The target is 3-oxoacyl-[acyl-carrier-protein] reductase FabG: MPHVRELFDLSGRVAVVTGGSRGLGLEIAEGLGEAGARVVVAARRAQWLGPAEEHLRARGIEVAAVACDVADPEQARRLVQVAVDRFGRLDVLVNNAGVSWGAPLEEMPLERWRQVLDVNLTGTFLVTQAAVPVMKAAGWGRIVNVASVAGLVGSPAEILDAVGYAASKGGVVALTRDLAVKLAPFGITVNAVAPGFFPTRMSEKLLERVGDRVVSRVPMGRLGREGDLKGVVVFLASEAARYVTGQVLAVDGGSTAV

The starting binder is a 121-residue nanobody: QWQLVESGGGLVQAGGSLRLSCTASGFDFDDLDMAWYRQTAGNEREWVAFITSRGKKYYAKSVKGRFTISRDNAKNTVYLQMNSLKPEDTAVYYCATRAYDTKHWEEKDYWGQGTPVTVSS

The two are predicted to dock like this:
Amino acid sequence: MPHVRELFDLSGRVAVVTGGSRGLGLEIAEGLGEAGARVVVAARRAQWLGPAEEHLRARGIEVAAVACDVADPEQARRLVQVAVDRFGRLDVLVNNAGVSWGAPLEEMPLERWRQVLDVNLTGTFLVTQAAVPVMKAAGWGRIVNVASVAGLVGSPAEILDAVGYAASKGGVVALTRDLAVKLAPFGITVNAVAPGFFPTRMSEKLLERVGDRVVSRVPMGRLGREGDLKGVVVFLASEAARYVTGQVLAVDGGSTAV
Amino acid sequence: QWQLVESGGGLVQAGGSLRLSCTASGFDFDDLDMAWYRQTAGNEREWVAFITSRGKKYYAKSVKGRFTISRDNAKNTVYLQMNSLKPEDTAVYYCATRAYDTKHWEEKDYWGQGTPVTVSS
């Protein structure tokens, strides 16, 4: 029986992280790399990939950066092919690519609703669809979807007024559960993390306006911060989680437990 | 309203130096990560340098050791000091940032209009 620390070791694994050039996605890619994985970071817009690649490489992480619109089936297939061509395998898929767009319900344009669903939900499906044949052939895989507490509970409009975002993340929760059941026979687990409120996506003016109100809803009394997510994703991507599938783990300081 | 305005481009001999400036208005500048990109005719924009809101700096391999990015938060300005210029550095240089638009709950990319740099032999 391996030492418990060895259960978290990702040496020899290859991970693809969509939306991996900034924010939570880059933190996740860094954590997987710190645990020993080689990483492919993908982002729709190529302009932030260079800084992300240099950041990871400066930490001794073997990395490839790929421009990818996850809502485009051909680009989703090419992303998986880059992992296979560059590193010979794909073991871990983190579906983190996402966008938000919001307005009051009566003013929400259909095309913005569709855009958010296409990136967050359809994109999760497309990259997963492309990755699964590789994982099936290996008999091993880990899929970690980045949902949101917005897909688990509603939000007051002054905190988040983005109904399409909420719907898309709820869809990711459902997709996580269904695919976990379908892929379990092939040695593939499918889980989600649901992050709470992390300030890397907020302006100082928004934090001044509603920050106390948001923090008052968090039992731990603070927002998410750097380092709060990567360990959970490493766990879900590792042998330590080999019997964990179909689960949605809120990383939210307790905000959805009350 | 946001605005990024580059300046300092021009014509320079190979081996020479230029300093580019980018002034930001309408942003919470102290919170911004700032980047420089460049674009040659017929090609996509290429990342050059990046500075975080906390001052950590990153460079593309092609410019490392020759270019220095810096910021002056009191002036809402990011700089690119370009030394040992080569003809291959000829491009239009853009500053860029990504900022959260609370009006529509959206993270957006913002670009300046660019400043041309020509490096002659």

Numbering is sequential along each chain, not an antibody scheme. Nothing here is measured: all structures and binding outcomes are computational predictions.

The site on FabG has three parts. A helix carries Q47, W48, P51 and E54. Beside it lies a basic patch of R22, R44 and R45. Beyond that, loops at S100–A103, I159–D161 and T200–S203 adjoin a helix bearing K205, L206 and R209. The starting nanobody meets the first helix mainly with its framework and CDR2, and reaches the rest mainly with CDR3.

## Trial 1: G55N+R98I

Binder G55, in CDR2, has no lasting target contact. R98, in CDR3, lies against target W48 and R22, close to the latter's positive charge. Carrying both swaps, the modelled complex appears more stable than the start, and the variant becomes the best design so far.

N55 also finds no steady partner, while I98 rests on target R45 and the pose shifts. Relief of charge repulsion is a likely reason, though neither swap is tested alone.

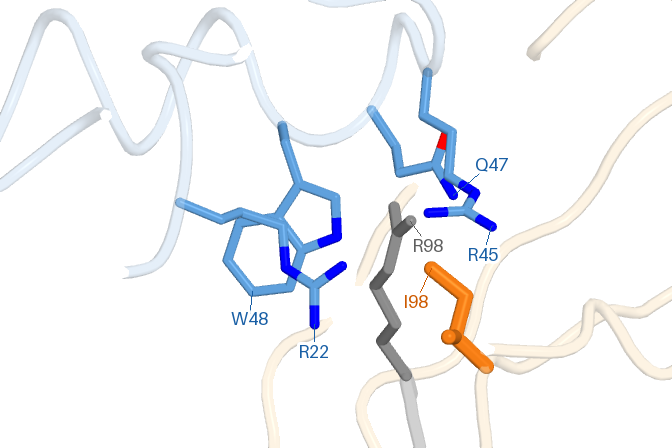
R98I near target R22, R45, Q47 and W48, with the old side chain gray, the new one orange and target residues blue. Throughout, dashed lines are the polar contacts of just the one model drawn; a bond that most other predictions lack is treated as absent in the text.

## Trial 2: H104K

Binder H104, in CDR3, leans on target W101 and shares a backbone hydrogen bond with target G102. H104K is predicted to be a weaker binder than the best design so far.

Lysine keeps both interactions, so the contacts do not explain the loss. A flat ring may suit the tryptophan better than a flexible, charged chain.

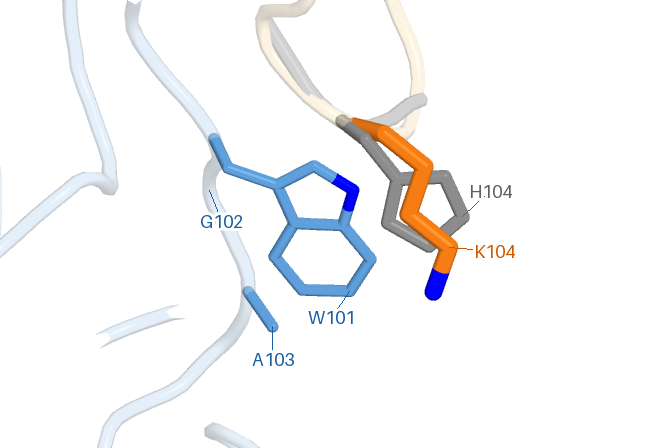
H104K beside target W101, G102 and A103.

## Trial 3: F50G

Binder F50, in CDR2, covers Q47, W48 and P51 on the target helix. Variant F50G behaves as a poorer binder in the prediction.

Glycine makes no steady contact, and neighbouring contacts rearrange. Removing the ring probably leaves a gap over this largely nonpolar surface.

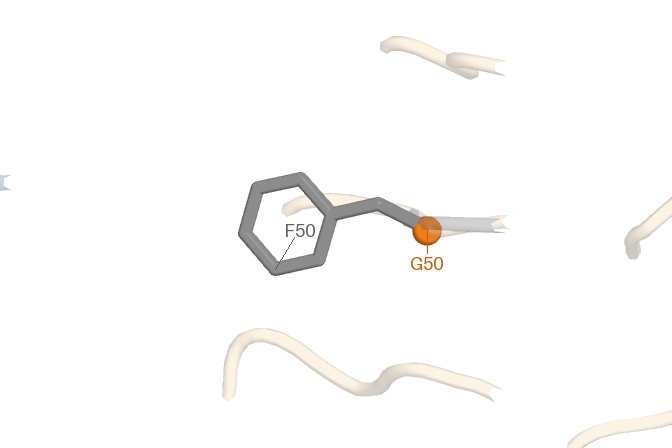
F50G, with the old binder laid onto the new pose and no target residue close enough to draw.

## Trial 4: Y100T

Binder Y100, in CDR3, only grazes target S203. With Y100T in place, the nanobody plausibly binds worse, according to the model.

Threonine brushes target R201 and M202, and contacts along the target's Q47 helix change. Such light contact hardly explains the loss; tyrosine may help shape CDR3.

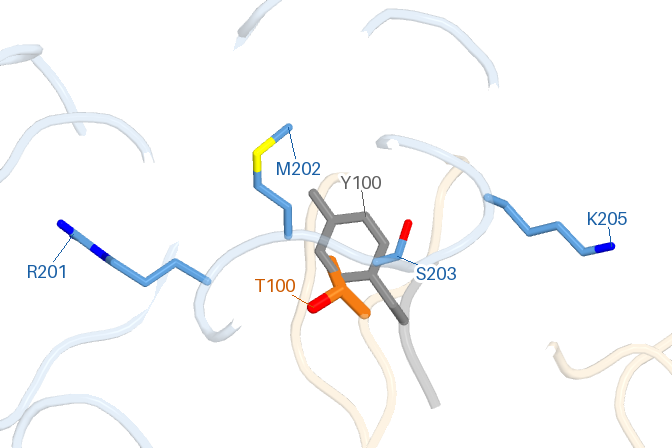
Y100T near target R201, M202, S203 and K205.

## Trial 5: H104K+W105R

Binder H104 meets target W101 and G102. Its neighbour W105 sits against target G102, L160 and D161, with hydrogen bonds to S100 and the I159 backbone. With both swaps, the computed complex appears far less stable than the best design so far.

The variant cannot be placed reliably, so its contacts are unknown. H104K alone costs less, suggesting that arginine adds harm by putting charge into a partly nonpolar site.

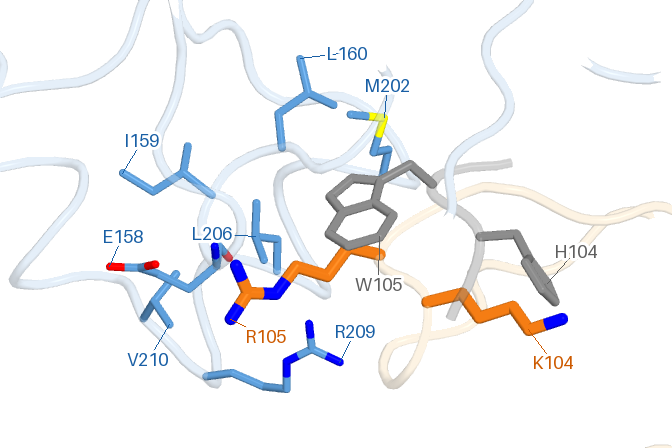
H104K+W105R laid onto the earlier design's pose, near target I159, L160, M202, L206 and R209.

## Trial 6: D33L+E106L

Binder D33, in CDR1, touches target W48, while E106, in CDR3, lies against target W101 and hydrogen-bonds to it. D33L+E106L is predicted to be a much weaker binder.

No dependable pose emerges. Leucine cannot supply glutamate's hydrogen bond, and losing two acids may hurt against an arginine-rich site, but the two effects cannot be separated.

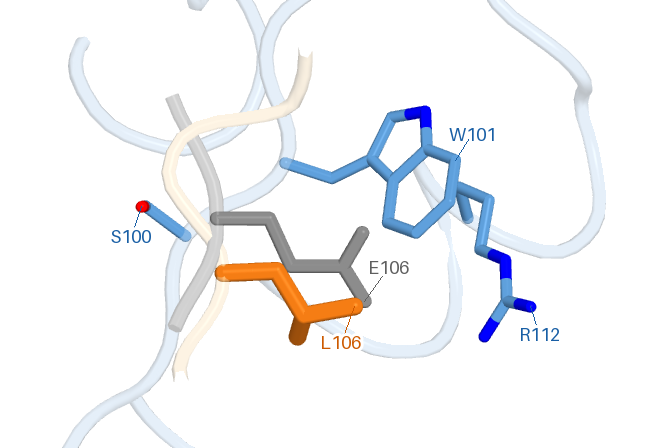
E106L near target S100, W101 and R112.

## Trial 7: Y58N+W105V

Binder Y58, in CDR2, lies along target G50, P51 and E54, hydrogen-bonding to E54. Binder W105 spans the target's S100 and L160 loops. The variant behaves as a severely compromised binder in the model.

N58 touches only target E54. V105 keeps target S100 and G102 but loses I159, L160 and D161. Both smaller side chains cover less surface, which probably accounts for the drop.

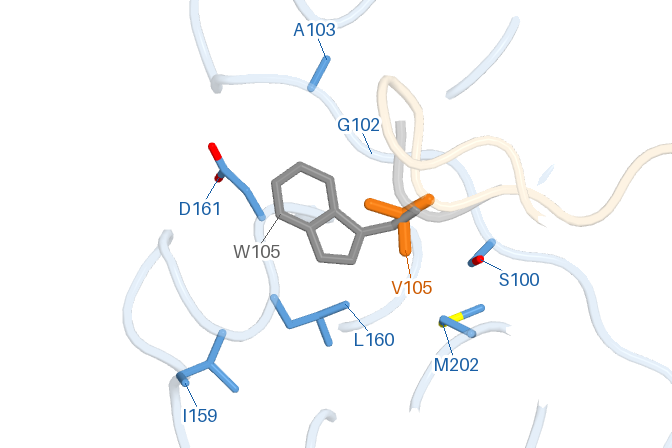
W105V among target S100, G102, I159, L160 and D161.

## Trial 8: E107Y+D109P

In CDR3, binder E107 forms salt bridges with target R22 and R45, and binder D109 also pairs with that R45. With these swaps in place, the nanobody is expected to bind far worse.

The model settles on no trustworthy pose. The basic patch loses its acidic partners, and proline may also distort the loop; either could be responsible.

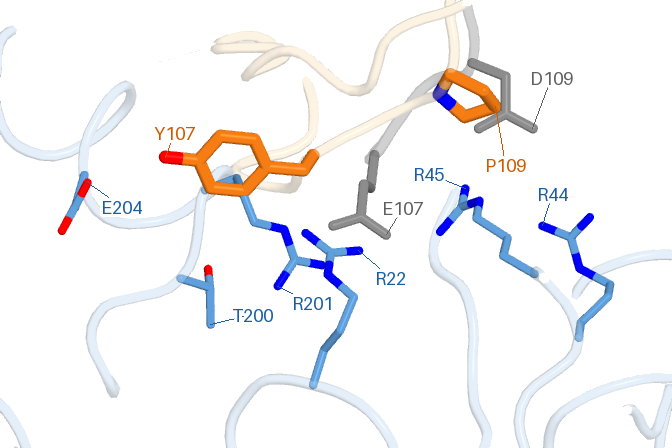
E107Y+D109P laid onto the earlier design's pose, near target R22, R44 and R45.

## Trial 9: T102I

Binder T102, in CDR3, touches target K205 and hydrogen-bonds to target R209. Carrying T102I, the modelled complex appears more stable, and the swap joins G55N+R98I in the best design so far.

Isoleucine gives up the hydrogen bond and nestles against target L206 and R209. Binder D31 also gains a backbone hydrogen bond to target R201. Nonpolar contact with the leucine and the arginine's carbon chain probably outweighs the lost bond.

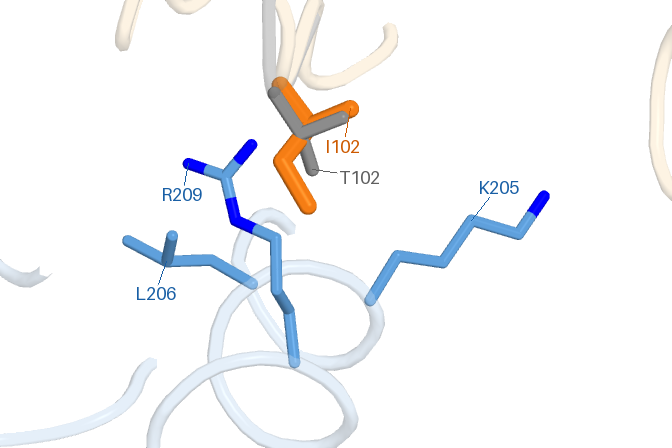
T102I beside target K205, L206 and R209.

## Trial 10: F50Y+I102L

Binder F50 covers target Q47, W48 and P51, and binder I102 meets target L206 and R209. F50Y+I102L is predicted to bind more weakly than the best design so far.

Y50 keeps the same partners, while L102 trades target R209 for K205. Elsewhere, binder D109 loses a salt bridge to target R44. Either the added hydroxyl or the altered branching may disturb the fit.

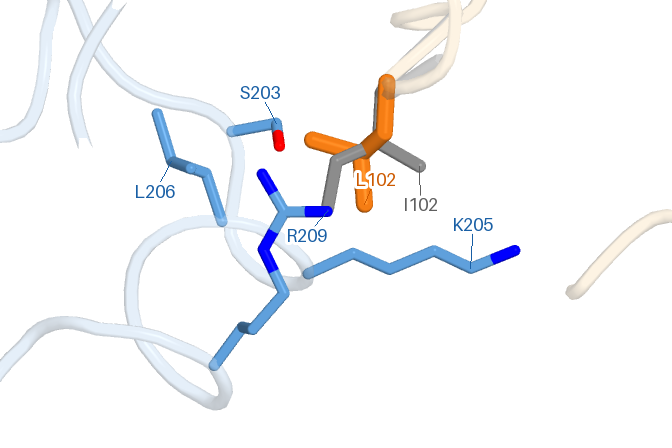
I102L near target S203, K205, L206 and R209.

## Trial 11: I98L

Binder I98 rests on target R45 in the basic patch. Variant I98L behaves as a much poorer binder in the prediction.

Leucine touches target R22 as well as R45. Binder D31 and D33 lose their bonds to target R201, and binder D109 its bridge to target R44. Since the two side chains are isomers, shape is the likely cause, perhaps through displacement of these polar pairs.

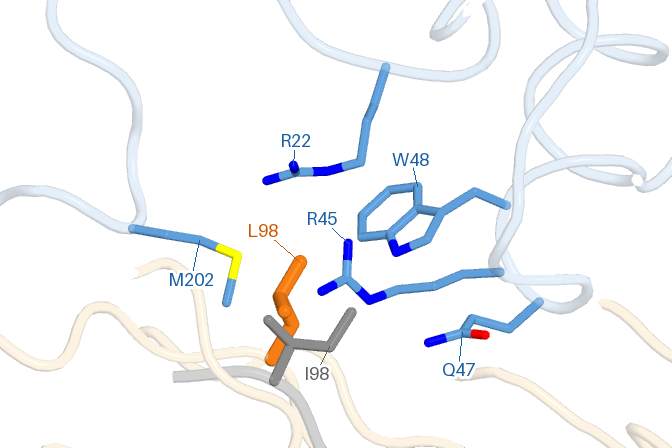
I98L near target R22, R45, Q47, W48 and M202.

## Trial 12: Y58F+W105M

Binder Y58 lies on target G50, P51 and E54, hydrogen-bonding to the last. Binder W105 touches target G102, L160, D161 and L206, with a backbone hydrogen bond to S100. With both swaps in place, predicted binding is about the same, and the best design so far is retained.

F58 keeps the packing without the hydrogen bond. M105 keeps target S100, L160 and L206. Unless the swaps offset each other, the hydroxyl seems dispensable and a long nonpolar chain can stand in for tryptophan.

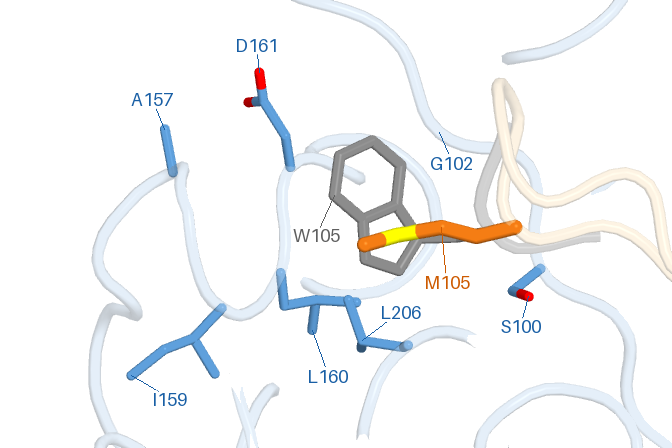
W105M among target S100, G102, L160, D161 and L206.

## Trial 13: D31L+I102T

Binder D31, in CDR1, has a backbone hydrogen bond to target R201, and binder I102 contacts target L206 and R209. Carrying D31L+I102T, the computed complex appears far less stable.

L31 touches target E204 instead, and T102 keeps only target L206. Undoing the gain of trial 9 probably explains part of the loss, and removing an acid near target R201 may add to it.

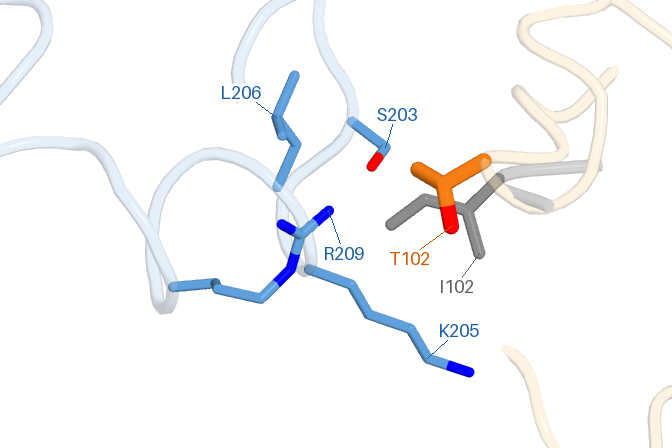
I102T near target S203, K205, L206 and R209.

## Trial 14: H104T+E107Q

Binder H104 lies against target W101 and G102. Binder E107 bridges target R22 and R45 and touches M202. H104T+E107Q is predicted to be a far weaker binder.

Its placement is too uncertain to read contacts from. Glutamine keeps glutamate's size but cannot form salt bridges, and threonine lacks histidine's ring, so both may contribute.

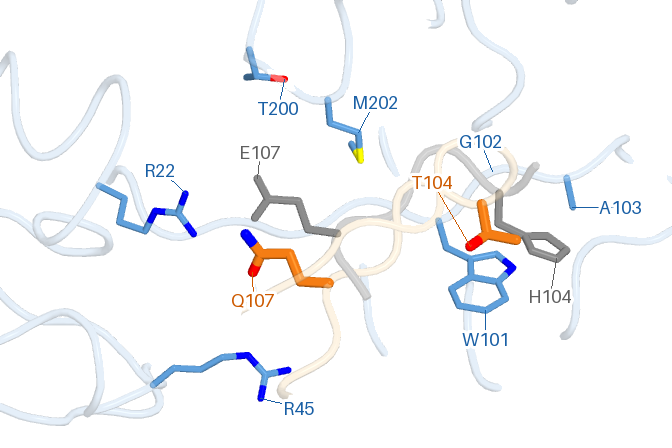
H104T+E107Q near target R22, R45, W101, G102 and M202.

## Trial 15: I102G

Binder I102 sits against L206 and R209 on the target helix. Variant I102G behaves as a greatly weakened binder in the model.

Glycine holds no lasting contact, and the other contacts are unchanged. This supports the value of nonpolar packing here, although added loop flexibility could also matter.

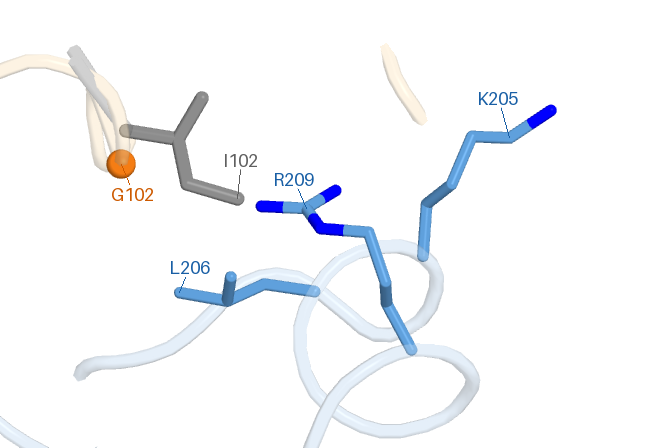
I102G beside target K205, L206 and R209.

## Trial 16: I98E+H104R

Binder I98 touches target R45, and binder H104 meets target W101 and G102. With I98E+H104R in place, the nanobody is expected to bind much worse.

E98 gains salt bridges to target R22 and R45 and a hydrogen bond to W48, while R104 keeps the same partners. However, binder D31 and D33 lose their bonds to target R201. The new pairs may not repay the cost of burying another acid, or arginine may fit position 104 poorly, as lysine seems to.

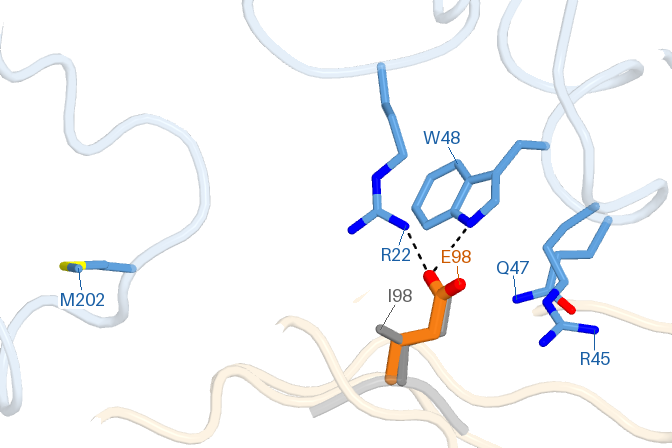
I98E near target R22, R45, Q47, W48 and M202.

## Trial 17: F50L+W105M

Binder F50 covers target Q47, W48 and P51, while binder W105 reaches target S100, G102, L160, D161 and L206. With both swaps, the modelled complex appears far less stable than the best design so far.

L50 retains only target W48, M105 loses target L206, and binder I102 slips off target R209. Because W105M is tolerated alongside Y58F and F50G hurts alone, loss of the ring at position 50 is the likelier cause.

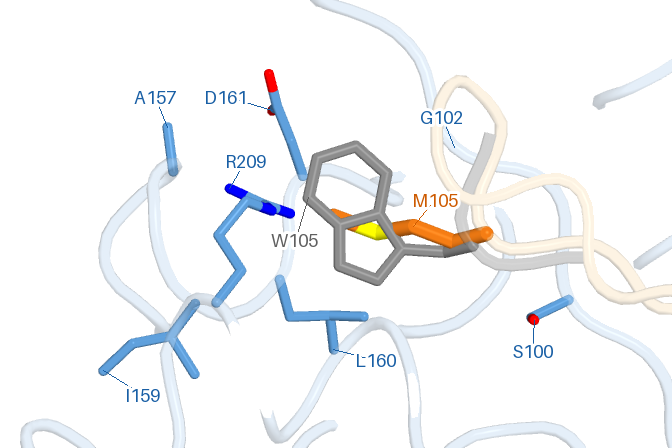
W105M among target S100, G102, L160, D161 and R209.

## The final design and what the target wants

The overall best is G55N+R98I+T102I, from trial 9. It is predicted to bind far better than the start, with a confidently modelled interface.

Final sequence: QWQLVESGGGLVQAGGSLRLSCTASGFDFDDLDMAWYRQTAGNEREWVAFITSRNKKYYAKSVKGRFTISRDNAKNTVYLQMNSLKPEDTAVYYCATIAYDIKHWEEKDYWGQGTPVTVSS

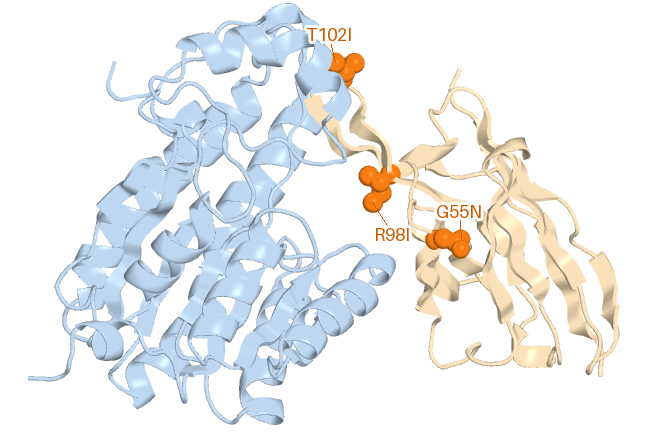
The whole final complex, with the target pale blue, the binder pale orange and side chains that differ from the start as orange spheres.

The predictions favor isoleucine at binder position 98, against target R45, and at binder position 102, against target L206 and R209. Nonpolar character alone does not seem enough: leucine is very costly at 98, and is part of a weaker pair at 102. Threonine and glycine both fall short at 102. N55 is carried along without evidence of a benefit of its own.

On the target's Q47–E54 helix, the predictions favor aromatic rings: phenylalanine at binder position 50, and tyrosine or probably phenylalanine at 58. In CDR3, they favor keeping Y100 and H104, with a large nonpolar side chain at 105 that reaches target L160. Tryptophan serves there, and methionine may.

The binder's acids also look worth keeping: E107 and D109 at the basic patch, D31 and D33 near target R201, and E106 at target W101. That evidence comes only from paired swaps, several without a reliable pose. The changes to avoid are shrinking the interface rings, placing lysine or arginine at 104 or arginine at 105, removing those acids, and putting either charge at 98, even where the model draws new salt bridges.